Substitutions in a nanobody designed against a DUF4327 protein

The target was a DUF4327 domain-containing protein from Nostocales.

Target sequence: MIQQVIHPMVKLQRNVQSLVESNIIKPNDRIWKIALLYGDEWQHWKQELLDFGFSTQDPIGDLLAVEKWDDD

Starting nanobody, numbered sequentially along the chain: QVQLQESGGGLVQPGGSLRLSCTASESSSKIVLMGWYRQISGKERELVARIVPQLPRIDYSDSVKGRFTITRDNTKNTVYLQMNSLKRGDTAVYYCNAIALSPEGVKSIWGQGTQVTVSS

All structures and outcomes described here were computed from models of the binding interface, and none was measured.

The first mutant carried p.Leu55Thr in CDR2 of the nanobody, where leucine had packed against target Lys33 and Leu37. It underperformed the starting design in silico. The mutant could not be placed reliably on the target; threonine, being shorter and more polar, may have covered these side chains poorly.

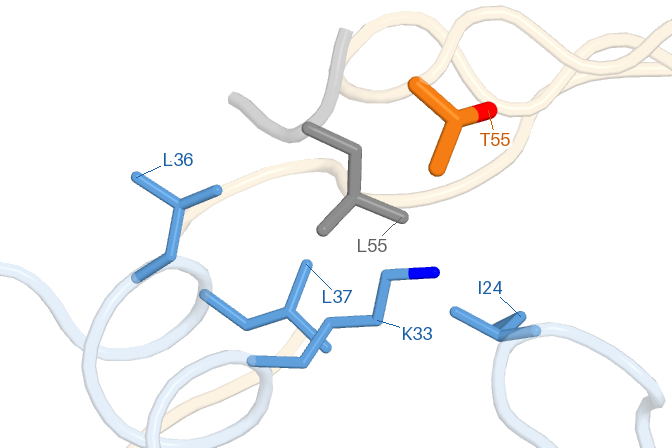
The p.Leu55Thr site, with the old side chain in gray, the new one in orange and target Ile24, Lys33, Leu36 and Leu37 in blue. In every panel, a dashed line is a polar contact in that particular model; the discussion ignores those that don't recur across predictions.

In CDR3, p.Val106His replaced a valine that rested on target Asn15, Ser18 and Leu19. Computed binding went down. No dependable binding geometry emerged, but an imidazole ring was plausibly too large for a position so close to the target helix.

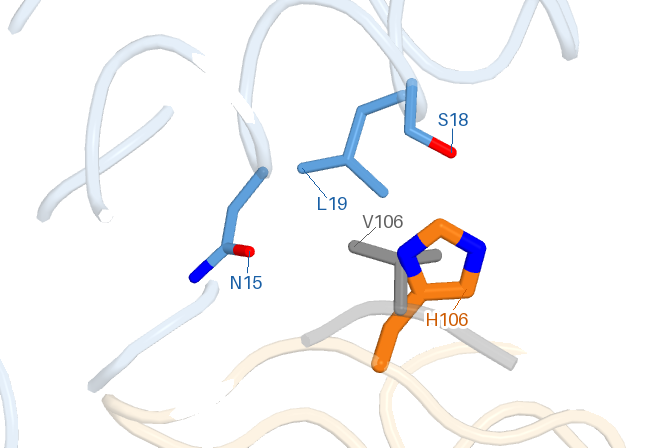
Substitution p.Val106His beside target Asn15, Ser18 and Leu19.

The substitution p.Leu55Pro again removed the leucine lying against target Lys33 and Leu37. Its predicted effect was strongly negative. The new contacts were uncertain. Proline lacks the reach of leucine and restricts the backbone, so it may have both lost packing and distorted CDR2.

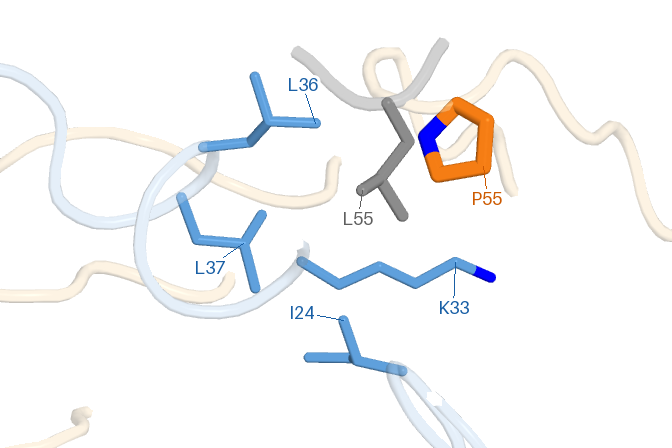
Substitution p.Leu55Pro with target Ile24, Lys33, Leu36 and Leu37.

In CDR1, p.Leu33Phe enlarged a side chain that touched target Ile24. Computed binding was essentially unchanged, and leucine was retained. Phenylalanine met the same isoleucine, suggesting that the extra hydrophobic surface had found nothing further to cover.

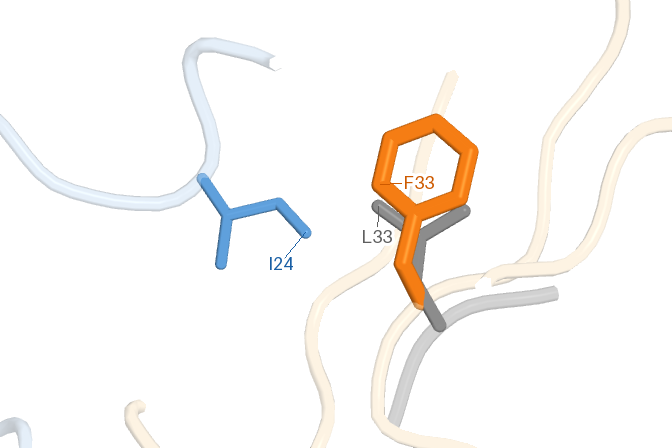
Substitution p.Leu33Phe next to target Ile24.

With p.Leu55Ser, a small hydroxyl side chain replaced the leucine contacting target Lys33 and Leu37. This was predicted to weaken binding greatly. The complex could not be modelled with confidence, but the threonine, proline and serine results together implied a need for a nonpolar side chain long enough to reach the target's leucine and the hydrocarbon stem of its lysine.

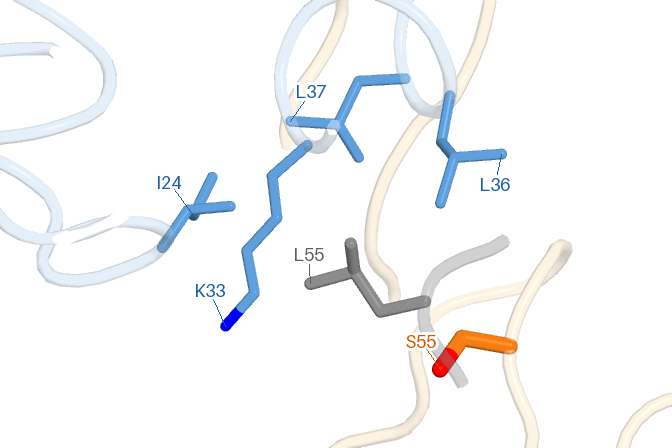
Mutant p.Leu55Ser laid onto the earlier design's pose, with target Ile24, Lys33, Leu36 and Leu37.

The next mutant, p.Leu101Tyr, altered a CDR3 leucine nestled against target Leu19, Leu37 and Tyr38. It underperformed by a wide margin in silico. Its position on the target was unresolved; a rigid ring with a polar tip probably fitted this largely hydrophobic patch poorly.

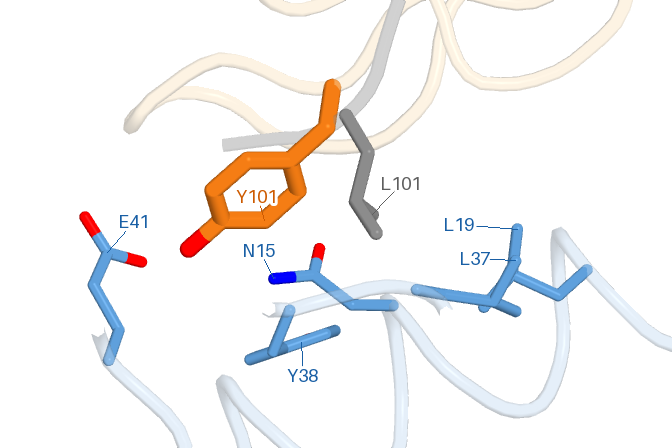
Substitution p.Leu101Tyr among target Asn15, Leu19, Leu37, Tyr38 and Glu41.

A smaller residue entered the same site in p.Leu101Thr, replacing the leucine that met target Leu19, Leu37 and Tyr38. The predicted effect was negative. Again no trustworthy arrangement was found, although threonine might have left the patch underfilled and put a hydroxyl in nonpolar surroundings.

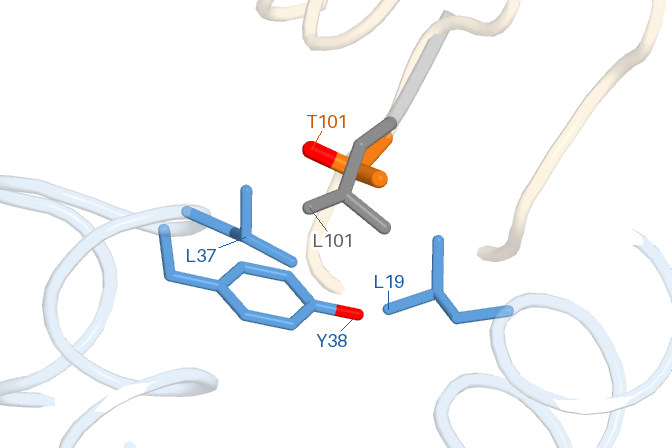
Substitution p.Leu101Thr with target Leu19, Leu37 and Tyr38.

The CDR3 substitution p.Glu104Asn removed the charge that formed a salt bridge with target Lys11. Predicted binding held about level, and glutamate stayed. Asparagine hydrogen-bonded to the same lysine, which may have compensated for the bridge. Elsewhere, nanobody Lys30 lost its hydrogen bond to the backbone of target Leu37.

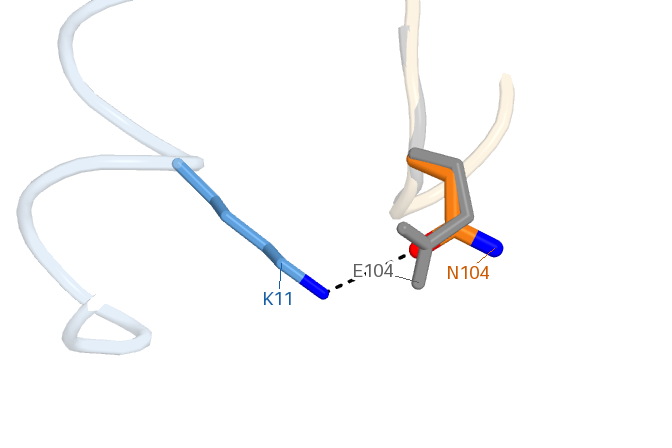
Substitution p.Glu104Asn near target Lys11.

In p.Gly105Ser, a side chain was added to a CDR3 glycine that only grazed target Asn15. Computed binding went up sharply, and this mutant replaced the starting nanobody as the best design so far. Serine made equally little contact with that asparagine, although nanobody Glu104 now packed against target Lys11. These contacts hardly explained so large a gain. Because serine is less flexible than glycine, it may have steadied the loop in a suitable shape.

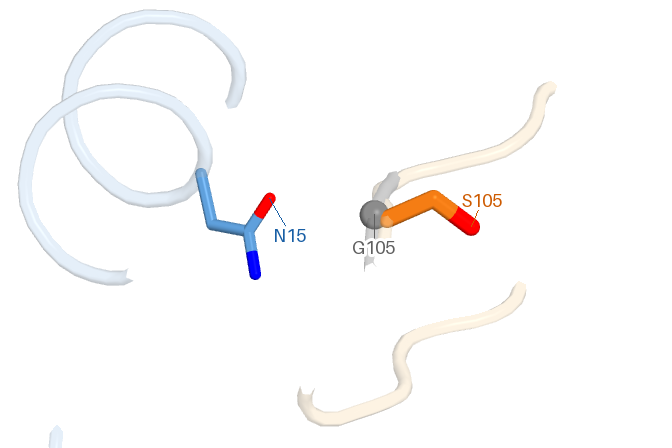
Substitution p.Gly105Ser beside target Asn15.

With Ser105 carried forward, p.Glu104His replaced the glutamate that both packed against target Lys11 and paired with its charge. The mutant underperformed the best design so far in silico. Histidine merely brushed target Lys11 and Asn15, so the likely cause was the loss of the salt bridge without any polar bond in return.

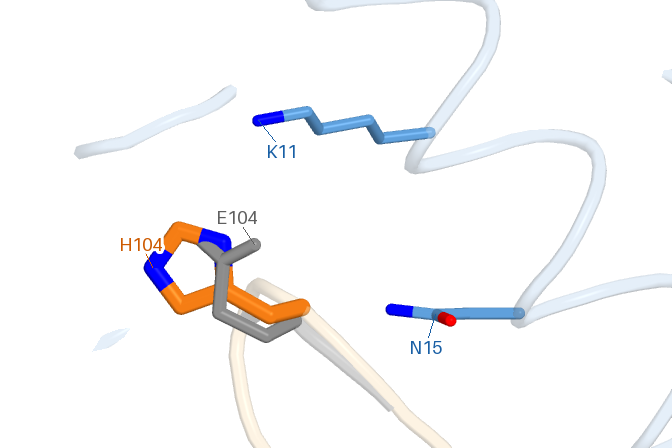
Substitution p.Glu104His with target Lys11 and Asn15.

The same glutamate, the partner of target Lys11, gave way to a hydrophobic residue in p.Glu104Leu. Computed binding went down steeply. Leucine still lay against the lysine but could offer nothing to its charged amino group, suggesting that packing alone was insufficient here.

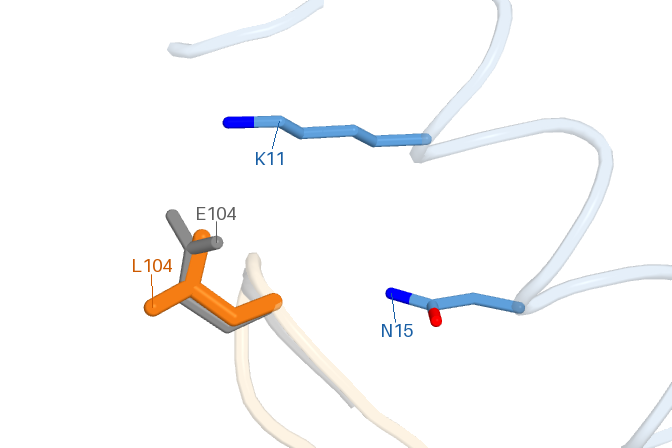
Substitution p.Glu104Leu near target Lys11 and Asn15.

The substitution p.Glu104Asp shortened the acidic side chain that reached target Lys11. Its predicted effect was neutral, and it was not adopted. Aspartate kept the salt bridge while giving up the packing, the reverse of leucine, which pointed to the polar interaction as the more valuable one.

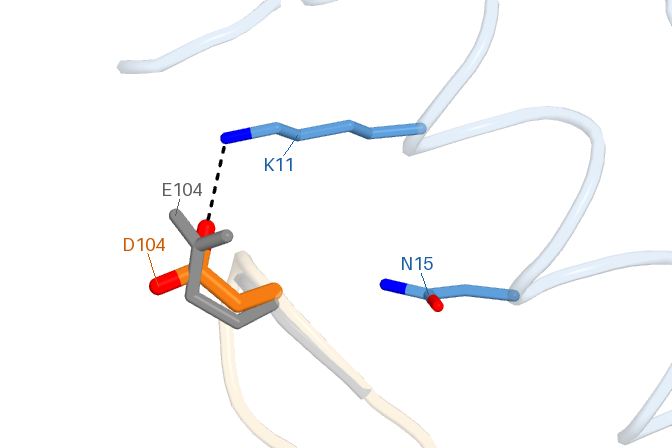
Substitution p.Glu104Asp alongside target Lys11 and Asn15.

Earlier in CDR3, p.Ile99Val trimmed an isoleucine that leaned on target Ile24. The mutant roughly matched the best design so far in silico and was set aside. Valine preserved the contact, so the extra carbon seemed dispensable. Nanobody Glu104 also stopped packing against target Lys11, further evidence that this packing had not driven the gain from Ser105.

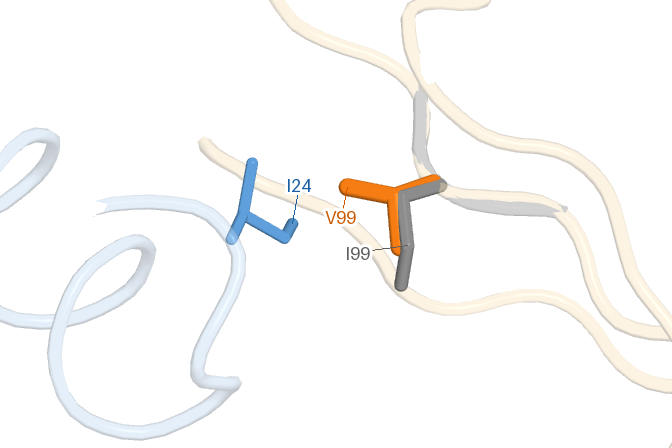
Substitution p.Ile99Val next to target Ile24.

In p.Leu101Trp, the largest aromatic side chain replaced a leucine that, in this design, contacted target Leu37 and Tyr38. The substitution was expected to hurt binding severely. No reliable model of the complex resulted. Since tyrosine and threonine had also fared poorly, the site appeared to favor an aliphatic residue of about leucine's size.

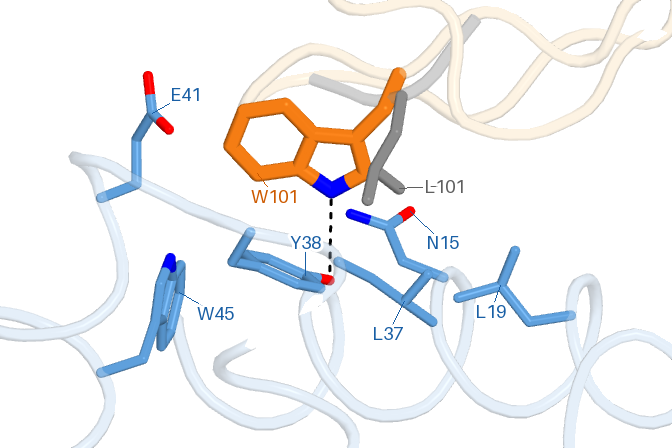
Substitution p.Leu101Trp among target Asn15, Leu19, Leu37, Tyr38, Glu41 and Trp45.

The mutant p.Pro103Leu changed a CDR3 proline that packed against target Glu41, His44 and Trp45 while its backbone hydrogen-bonded to target Asn15. The substitution was predicted to strengthen binding and joined Ser105 in the best design so far. Leucine kept all these contacts and also reached target Tyr38. Its longer nonpolar side chain probably filled this aromatic-rich surface more completely.

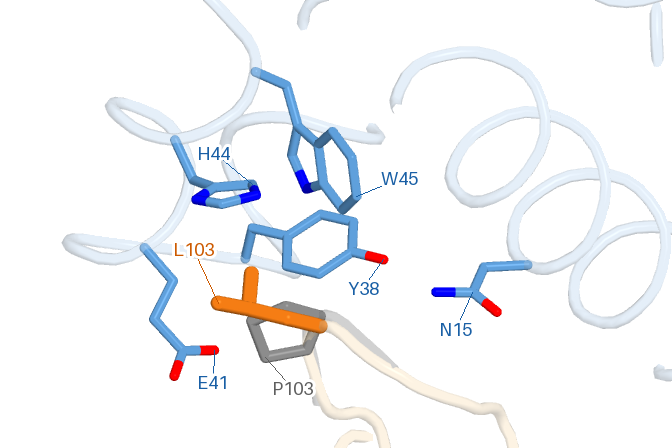
Substitution p.Pro103Leu with target Asn15, Tyr38, Glu41, His44 and Trp45.

On this background, p.Glu104Tyr removed the glutamate that lay along target Lys11 and formed a salt bridge with it. Computed binding scarcely moved, so glutamate remained. Tyrosine packed against target Lys11 and Trp45 and hydrogen-bonded to target His44, perhaps supplying the polar bond that histidine and leucine had lacked. Neighboring contacts shifted too. The backbone hydrogen bond to target Tyr38 passed from nanobody Ser102 to Leu103, which stopped packing on that tyrosine, and target Asn15 gained packing from nanobody Leu101 and a backbone hydrogen bond from Ser105.

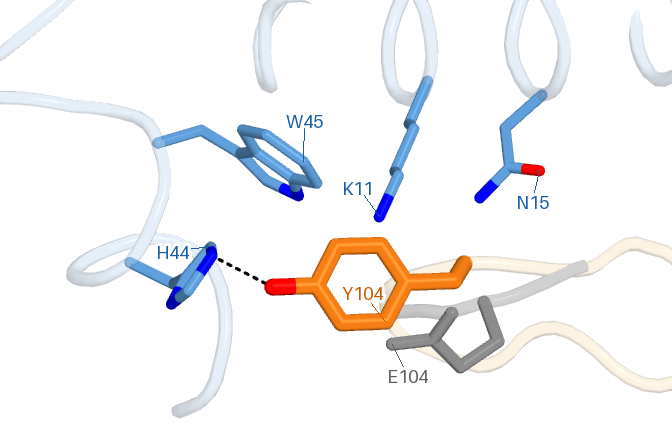
Substitution p.Glu104Tyr with target Lys11, Asn15, His44 and Trp45.

The substitution p.Ile99Val was then made in the design containing Leu103, where the isoleucine still touched target Ile24. Once more the predicted effect was negligible, and isoleucine was kept. Valine held the same contact, suggesting that either branched side chain sufficed.

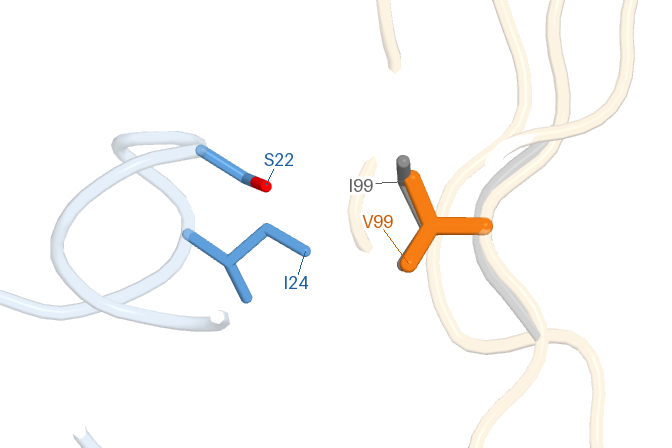
Substitution p.Ile99Val beside target Ser22 and Ile24.

In CDR2, p.Arg57Met replaced an arginine that hydrogen-bonded to the backbone of target Asn23 and Ile24 and packed against the latter. The mutant performed on a par with the best design so far in silico and was not carried forward. Methionine made only glancing contact with these residues, so the contacts did not account for the result. Possibly the arginine's hydrogen bonds were worth little more than the bonds to water they displaced.

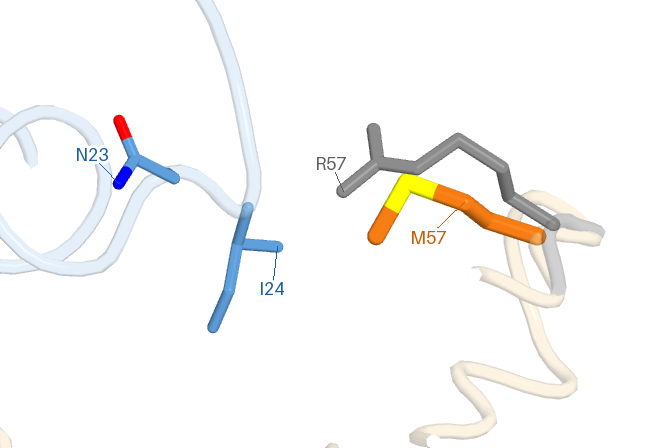
Substitution p.Arg57Met near target Asn23 and Ile24.

With p.Val106Leu, a longer aliphatic residue replaced the valine seated on target Asn15, Ser18 and Leu19. This was predicted to weaken binding substantially. Leucine retained target Ser18 and Leu19 but no longer packed against Asn15, which nanobody Leu101 now contacted. Together with the histidine result, this suggested that the helix face left little room for anything larger than valine.

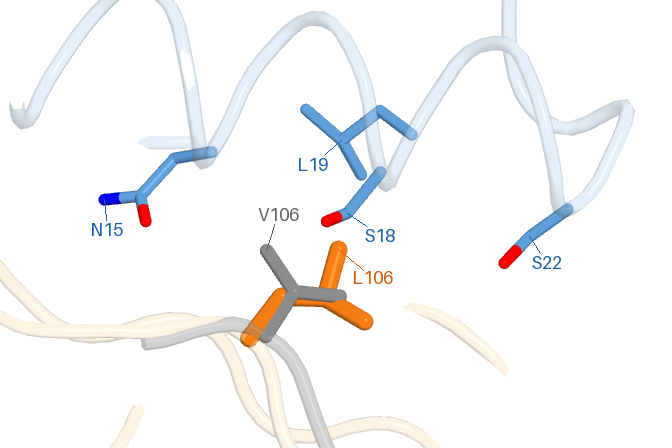
Substitution p.Val106Leu with target Asn15, Ser18, Leu19 and Ser22.

The best design overall combined p.Gly105Ser and p.Pro103Leu. It far outperformed the starting nanobody in silico, and its interface was predicted with confidence.

Final sequence: QVQLQESGGGLVQPGGSLRLSCTASESSSKIVLMGWYRQISGKERELVARIVPQLPRIDYSDSVKGRFTITRDNTKNTVYLQMNSLKRGDTAVYYCNAIALSLESVKSIWGQGTQVTVSS

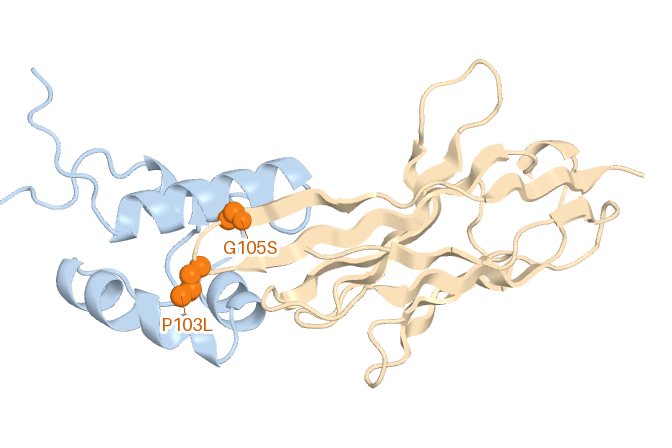
The final complex, with the target in pale blue, the nanobody in pale orange and the side chains from p.Pro103Leu and p.Gly105Ser as orange spheres.

Against this target, the predictions favored an interface built on aliphatic side chains of well-matched size. Nanobody Leu55 covered target Lys33 and Leu37, Leu101 met target Leu37 and Tyr38, and Val106 fitted against target Asn15, Ser18 and Leu19. Within CDR3, they also preferred leucine to proline at position 103, facing target Tyr38, His44 and Trp45, and serine to glycine at 105, possibly for loop shape. Position 104 did best with a side chain that made a salt bridge or hydrogen bond, whether to target Lys11 or His44.

Nanobody positions 33, 57 and 99, around target Ile24, tolerated the replacements tried but gained nothing from them. The predictions argued against small polar residues or proline at 55, large aromatic rings or threonine at 101, added bulk at 106, and side chains at 104 that gave up the salt bridge without forming another polar bond.